Biochemist: The target is an acyl-CoA dehydrogenase/oxidase C-terminal domain-containing protein from Actinomycetota. Its sequence is: MEGQGLTASQGTASQGTAPQGTGIAAAAWEGALASGRLALAHELSGASRTMLRLACEHAVTRVQFGSPIGAFQAVRHRLAESLVAVESTEAAAGAAIEEGGEVSALAAGMAKALAGRNARTVARHCQQVLAGVGFTDEHDFHRYFRRVLTLDGLLGDSRTLTRELGERLLRDRRLPPPPPL

The starting design is a 71-residue minibinder: SLFSSFFSGSKSPEKFKKIVGKDPGFKELLSDMAEPVLERKKEQPPEDLEQFKQFLRAFGDDELIKYADKL

Co-folded model of the target and the binder:
């Protein structure tokens, strides 16, 4: 196993500290982080779409008050908002890939922040539709709910990324210094 | 503009704007991004805030326009 540029020694898997200060090393780290965040946004979107499918299946099967619960406006509203959240996240993730296939770091960060926020929204709506069934081990929903919470926490959670994006916009567009007296 | 490069990868910017413009989560994300700007430049908003306001207005959504006017 050779020679991935460093050594074949057993320590290679644990080195790889983030590069410091150099333009090439910093750009490579930023690219890897952007790709990871975009992958996580896709994973969050996939988990969200699965939760929505499970809730929709329940809504057409579960009968209350003489009708499938999917006939009631409150249930349809939750499922519609969940679909909007999923489609918005997928659109943001798709927009992070530039022509030529490179991943935009700003857009990937935004897609990840949105994905985490929206996956929690979908989880809450779908939990309300599934009610007590969603808490049982016999139903798969709780696995996707937990997966969303875990995935949101990786490579910056939604709240942290939102603050970093705002700070980055300020830094990249700072006012010019005042002229000397 | 700065915000047009956020989404330079979108093959249909108008379709993209319609999809995310319906999403309250996207609108909340944009408003939460403004908090660090407001915390740092309370007395004199920066030129970056004006560009962010124009970005919000470009969506054409009445709620985002009202929010931009309040910043």
């Amino acid at each position: 196993m050779e020679g991935q540029g460093l050594t074949a020694s057993q320590g290679t898997a644990s080195q790889g500290t983030a590069p410091q200060g150099t333009g090439i090393a910093a750009a490579a780290w930023e690219g890897a982080l952007a790709s990871g965040r975009l992958a996580l946004a896709h994973e969050l979107s996939g988990a969200s779409r699965t939760m929505l499918r499970l809730a929709c299946e329940h809504a057409v099967t579960r009968v209350q008050f003489g009708s499938p619960i999917g006939a009631f406006q409150a249930v349809r509203h939750r499922l519609a908002e969940s679909l909007v959240a999923v489609e918005s996240t997928e659109a943001a993730a798709g927009a992070a890939i530039e022509e030529g296939g490179e991943v935009s770091a700003l857009a990937a960060g935004m897609a990840k922040a949105l994905a985490g926020r929206n996956a929690r929204t979908v989880a809450r709506h779908c939990q309300q539709v599934l009610a007590g069934v969603g808490f049982t081990d016999e139903h798969d929903f709780h696995r996707y709910f937990r997966r969303v919470l875990t995935l949101d926490g990786l490579l910056g959670d939604s709240r942290t990324l939102t603050r970093e994006l705002g700070e980055r916009l300020l830094r990249d567009r700072r006012l010019p210094p005042p002229p000397p007296l | 503009s700065l915000f047009s490069s956020f989404f330079s990868g979108s093959k249909s910017p108008e379709k993209f704007k319609k999809i995310v413009g319906k999403d309250p989560g996207f609108k909340e994300l944009l408003s939460d991004m403004a908090e660090p700007v407001l915390e740092r430049k309370k007395e004199q908003p920066p030129e970056d805030l004006e560009q962010f306001k124009q970005f919000l207005r470009a969506f054409g959504d009445d709620e985002l326009i009202k929010y931009a006017d309040k910043l």

What is the site like?

Structural biologist: It is mostly helical. The target presents an alanine-rich stretch from V84 to A96, an acidic loop at E98 and E99, and hydrophobic patches around M110 and L170, with arginines nearby. Every structure I describe, and every gain, loss or lack of change, is a computational estimate rather than a measurement.

Biochemist: What does E47K do in the binder's third helix?

Structural biologist: Predicted affinity falls sharply. Binder E47 has no stable contact with the target, yet the lysine mutant cannot be placed reliably, so the contacts don't explain the loss. The starting sequence remains the working design, the one each mutant is built on and compared with.

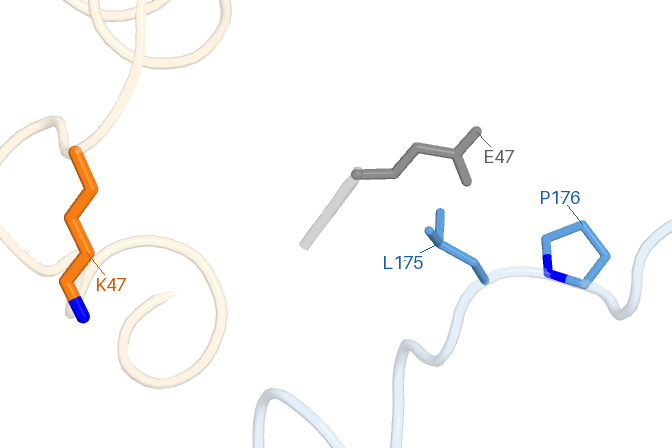
E47K laid onto the earlier pose, with the old side chain gray, the new one orange, and target L175 and P176 blue. In every panel, a dashed line is a polar contact in that particular model; a bond that most other predictions lack is treated as absent in the text.

Biochemist: And G9S, in the loop before the first helix?

Structural biologist: The predicted effect is positive. Glycine only grazes target A95, I97 and E98, whereas serine settles against A95. A small side chain may fill some space there and make the loop less flexible. G9S joins the working design.

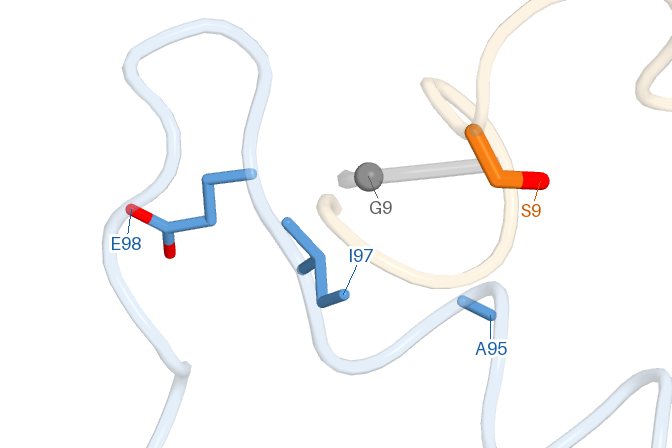
G9S with target A95, I97 and E98.

Biochemist: How does R40N fare, in the second helix?

Structural biologist: It comes out behind in the prediction. Arginine rests against target L170, probably using its long aliphatic stem, and the shorter asparagine keeps no lasting contact. The binder shifts: its P36 and Q51 reach target G166 and L175, but its F3 leaves target L106 and M110, and its V20 leaves S88.

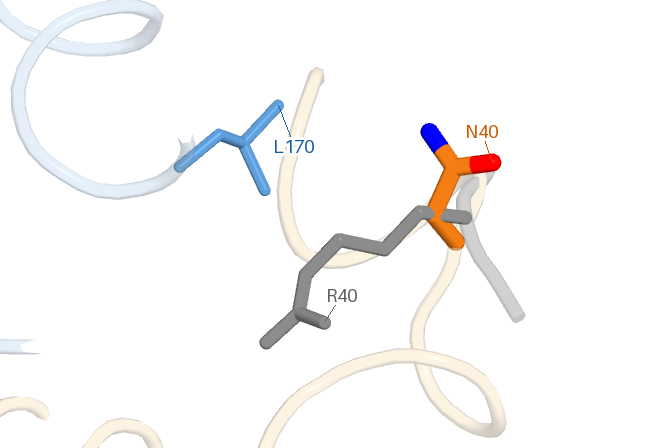
R40N with target L170.

Biochemist: Suppose R40N comes together with the loop reversion S9G?

Structural biologist: Predicted affinity falls. The restored glycine makes a backbone-to-backbone hydrogen bond with target A95, but N40 gives up L170 and only brushes R173. Binder F3 again loses target L106 and M110, and binder P46 loses L170. Both mutations may contribute, since the earlier comparisons favor serine and arginine separately.

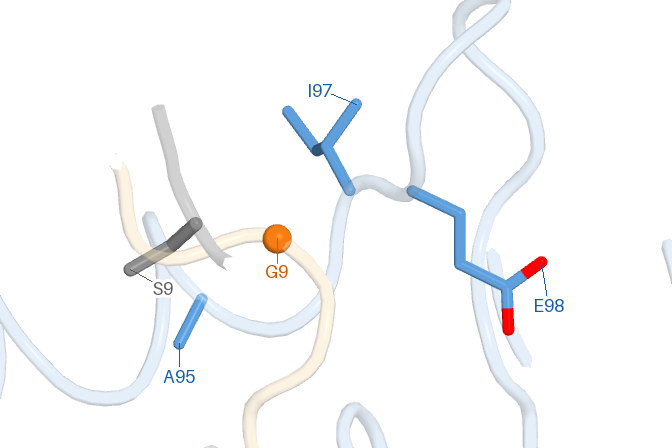
S9G with target A95, I97 and E98.

Biochemist: What about V20H, in the first helix?

Structural biologist: The predicted effect is strongly negative. Valine sits against target S88, and with histidine no dependable binding arrangement emerges. My inference is that a bigger, polar ring fits poorly where the binder lies close to the target helix.

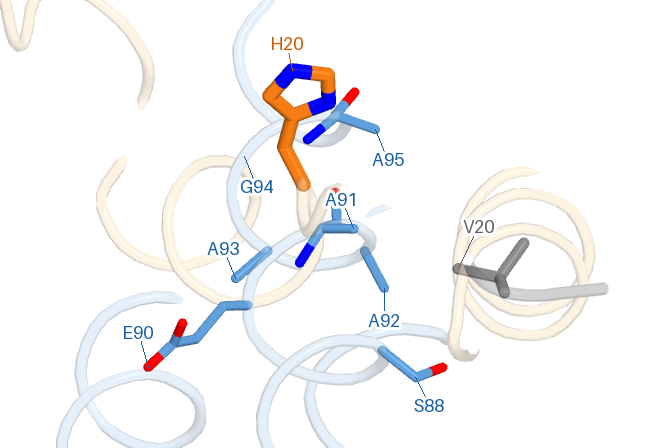
V20H laid onto the earlier pose, with target residues including S88, A91 and A92.

Biochemist: What happens with K41P, in the second helix?

Structural biologist: That mutant comes out far behind in the prediction. Binder K41 has no persistent partner on the target, but with proline the whole placement becomes uncertain. Proline lacks the backbone NH used in helical hydrogen bonds, so it may distort the helix that presents binder V37 and R40 to target L170.

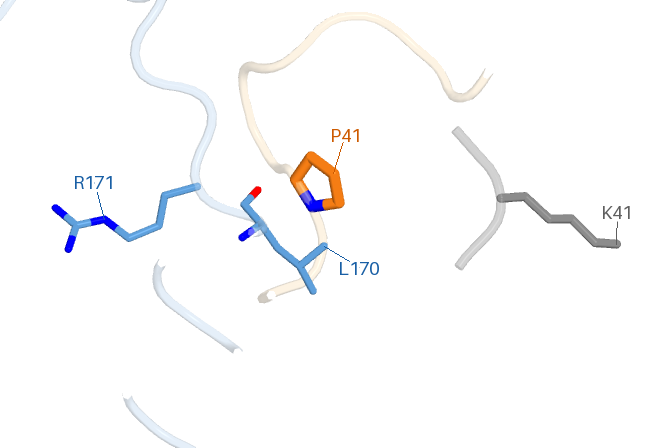
K41P laid onto the earlier pose, with target L170 and R171.

Biochemist: And L49E, in the third helix?

Structural biologist: Predicted affinity falls steeply. The leucine only skims target L169, and the mutant has no trustworthy docked position. Putting a charge beside that hydrophobic residue could be costly, or the leucine may support the binder's own fold.

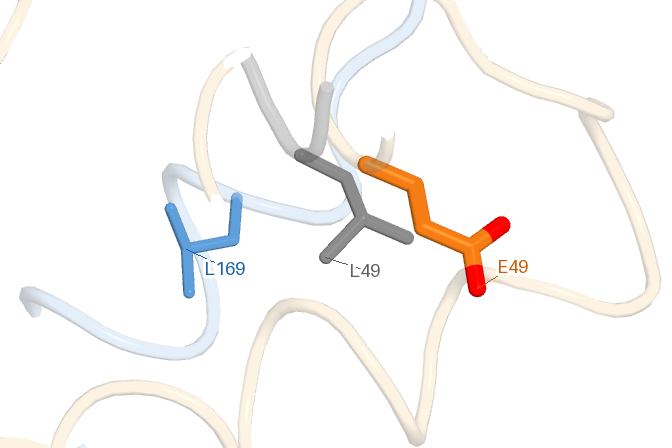
L49E laid onto the earlier pose, with target L169.

Biochemist: How about L49V, combined with L2E in the N-terminal loop?

Structural biologist: The pair has a negative predicted effect. Binder E2 keeps the leucine's contact with target L106 and adds a salt bridge to R168, but also lies near the negatively charged D172. Binder V49 no longer reaches target L169. Elsewhere, binder M33 gains target T162 while P46 loses L170. Repulsion or lost packing could outweigh the salt bridge, but neither mutation is isolated.

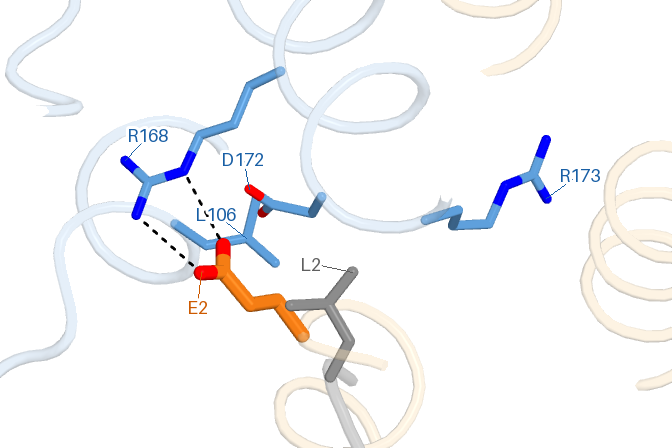
L2E with target L106, R168, D172 and R173.

Biochemist: What do the loop mutations F3S and D23H do together?

Structural biologist: They come out far behind in the prediction. In the working design, F3 lies against target L106 and M110, while D23 touches V84 and S88 and hydrogen-bonds to S88 and N118. The mutant cannot be positioned with confidence. It removes an aromatic ring and swaps a compact hydrogen-bond acceptor for something bulkier, and either change could be responsible.

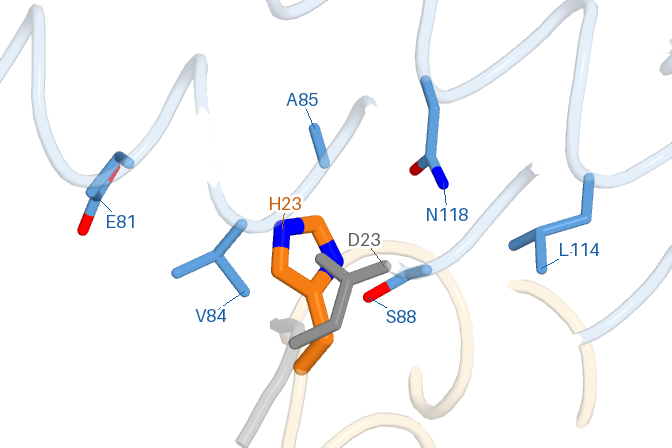
D23H with target residues including V84, S88 and N118.

Biochemist: And F3G on its own?

Structural biologist: There is a large fall in predicted affinity. The ring's contacts with target L106 and M110 disappear, leaving glycine in faint contact with P177. The binder moves, and its V20, P46 and F52 lose target S88, L170 and L169, respectively. This suggests that the phenylalanine helps seat the whole binder.

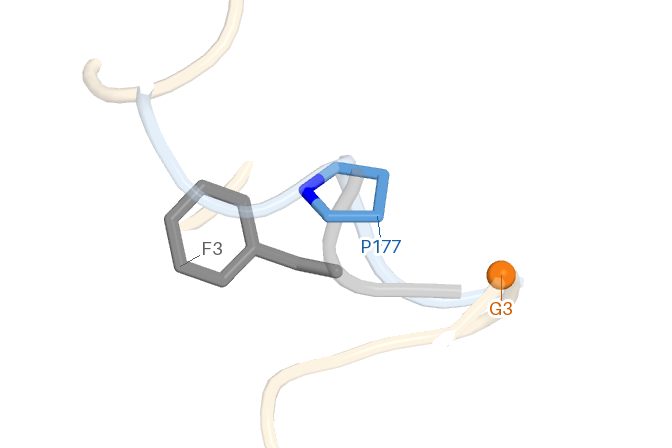
G3 of the F3G mutant and target P177, with the old binder laid onto the new pose.

Biochemist: What about D32Q in the second helix with D48Q in the third?

Structural biologist: The predicted effect is negative. Binder D32 forms a salt bridge with target R117, and D48 does so with R168 and R173. In the mutant, Q32 hydrogen-bonds to R117 and Q48 leans on target L175, while binder E28 adds packing against R117. Neutral amides seem to be poorer partners for these arginines, though I can't divide the loss between the positions.

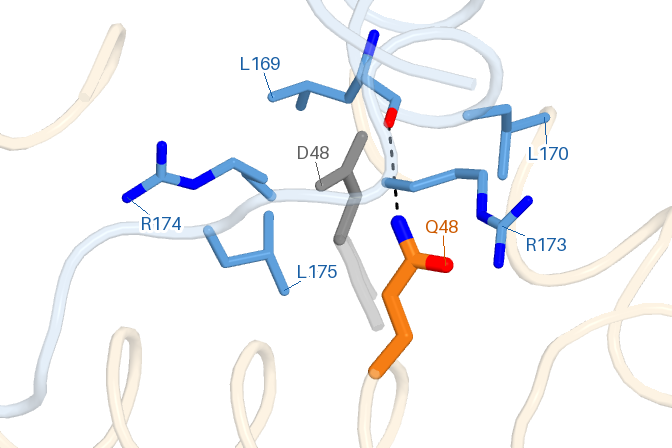
D48Q and target residues including R173 and L175, with the old binder laid onto the new pose.

Biochemist: How does R40N fare alongside Q44A, in the loop after the second helix?

Structural biologist: Predicted affinity rises substantially. Binder Q44 has no regular target contact, but A44 nestles against L170, and N40 touches that leucine as arginine did. Binder P36 gains target G166 and E167, and binder L29 trades L114 for M110, although L2 loses target L106 and P46 loses L170.

R40N alone comes out behind on the same background, so Q44A makes the difference between those mutants. Perhaps a small methyl group lets the loop close around L170. Whether alanine needs the asparagine is unknown. Both mutations join G9S in the working design.

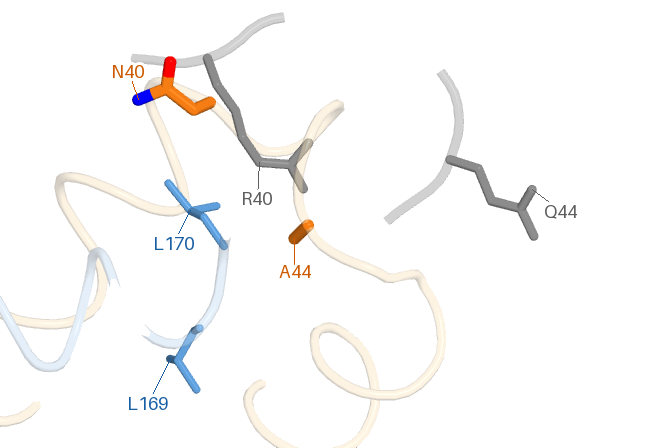
Q44A and R40N with target L169 and L170, the old binder laid onto the new pose.

Biochemist: From there, what about S5K in the N-terminal loop with V20L in the first helix?

Structural biologist: The prediction puts that mutant far behind. Binder S5 touches target E98 and hydrogen-bonds to the backbone of A95. Lysine gains a salt bridge with E98 but forfeits the hydrogen bond. Binder L20 still meets target S88, now joined by binder I19. Meanwhile binder F3 exchanges target L106 for L169, and binder L29 and M33 both lose M110. The new charge pair apparently cannot offset this rearrangement, which either mutation might cause.

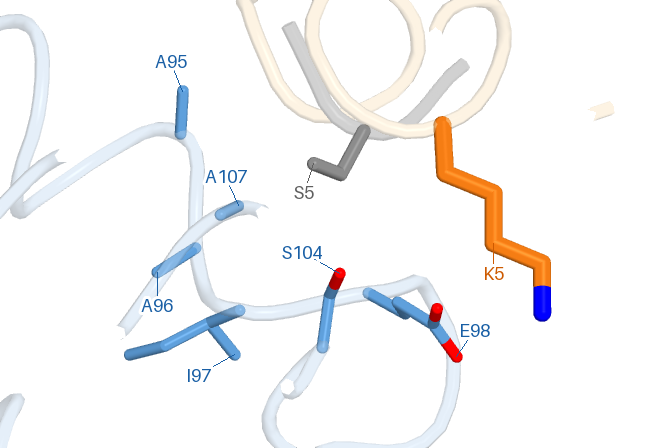
S5K with target residues including A95 and E98.

Biochemist: What does F6Y do, in that same loop?

Structural biologist: Its predicted effect is strongly negative. Phenylalanine fits against target A95, A107 and M110, while tyrosine retains only the alanines. Binder F3 also loses M110 and picks up L169, and binder D48 loses its salt bridge to R173. The added hydroxyl probably suits this snug, nonpolar spot poorly.

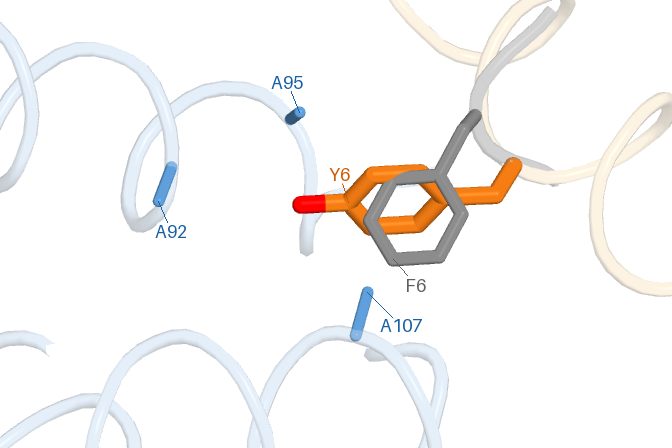
F6Y and target A92, A95 and A107, with the old binder laid onto the new pose.

Biochemist: And V20L by itself?

Structural biologist: Predicted affinity falls. Leucine contacts target S88 as valine does, but the binder shifts. Its I19, L29 and M33 gain target S88, L114 and G166, respectively, while its S5 loses the hydrogen bond to A95, L29 loses M110 and P36 loses G166. As with histidine, extra bulk is a plausible cause. The fall is larger when S5K is also present, which suggests that lysine adds a cost in that pairing.

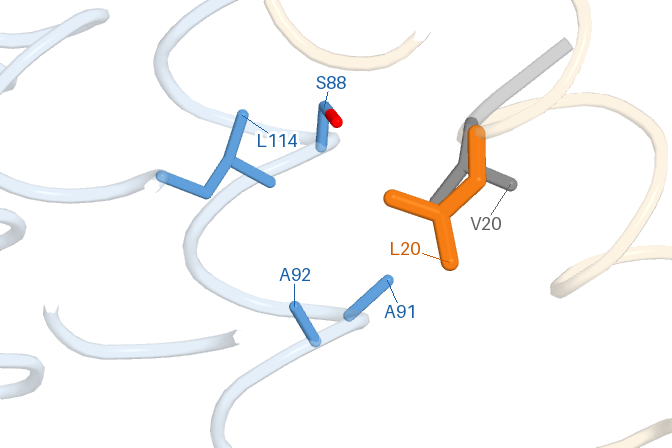
V20L with target S88, A91, A92 and L114.

Biochemist: Which design is best overall?

Structural biologist: The one carrying G9S, R40N and Q44A. It comes out far ahead of the start in the prediction, with a confidently modelled interface. Its sequence is: SLFSSFFSSSKSPEKFKKIVGKDPGFKELLSDMAEPVLENKKEAPPEDLEQFKQFLRAFGDDELIKYADKL

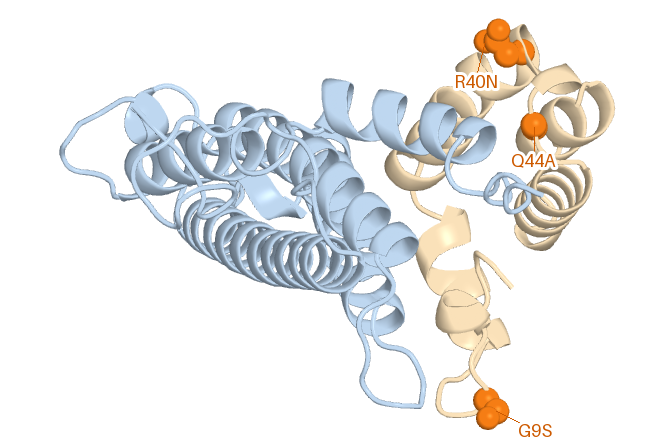
The final complex, with the target pale blue, the binder pale orange, and the side chains changed by G9S, R40N and Q44A as orange spheres.

Biochemist: So what does this target want from a binder?

Structural biologist: The predictions favor hydrophobic cover around target M110, supplied by binder F3 and F6 with L29, M33 and F55. Along the target's alanine-rich helix and acidic loop they favor compact side chains: valine at binder position 20, and serines at 5 and 9, which in the final model hydrogen-bond to target A95 and E99. Around target L170 they favor alanine at 44 in combination with N40, alongside V37 and P45.

For polar contacts, the preferred design keeps binder D23 facing target S88 and N118, E28 and D32 facing R117, and D48 facing R173. That advice, like the case for S5, rests on modelled contacts and paired mutations, so it is less certain.

The predictions argue against removing the ring at binder position 3, adding a hydroxyl at 6 or enlarging 20. They also disfavor proline at 41, lysine at 47 and glutamate at 49, even though the original residues hardly meet the target. Neither mutant that gains a salt bridge comes out ahead, so preserving the close fit appears to count for more than adding a charge pair.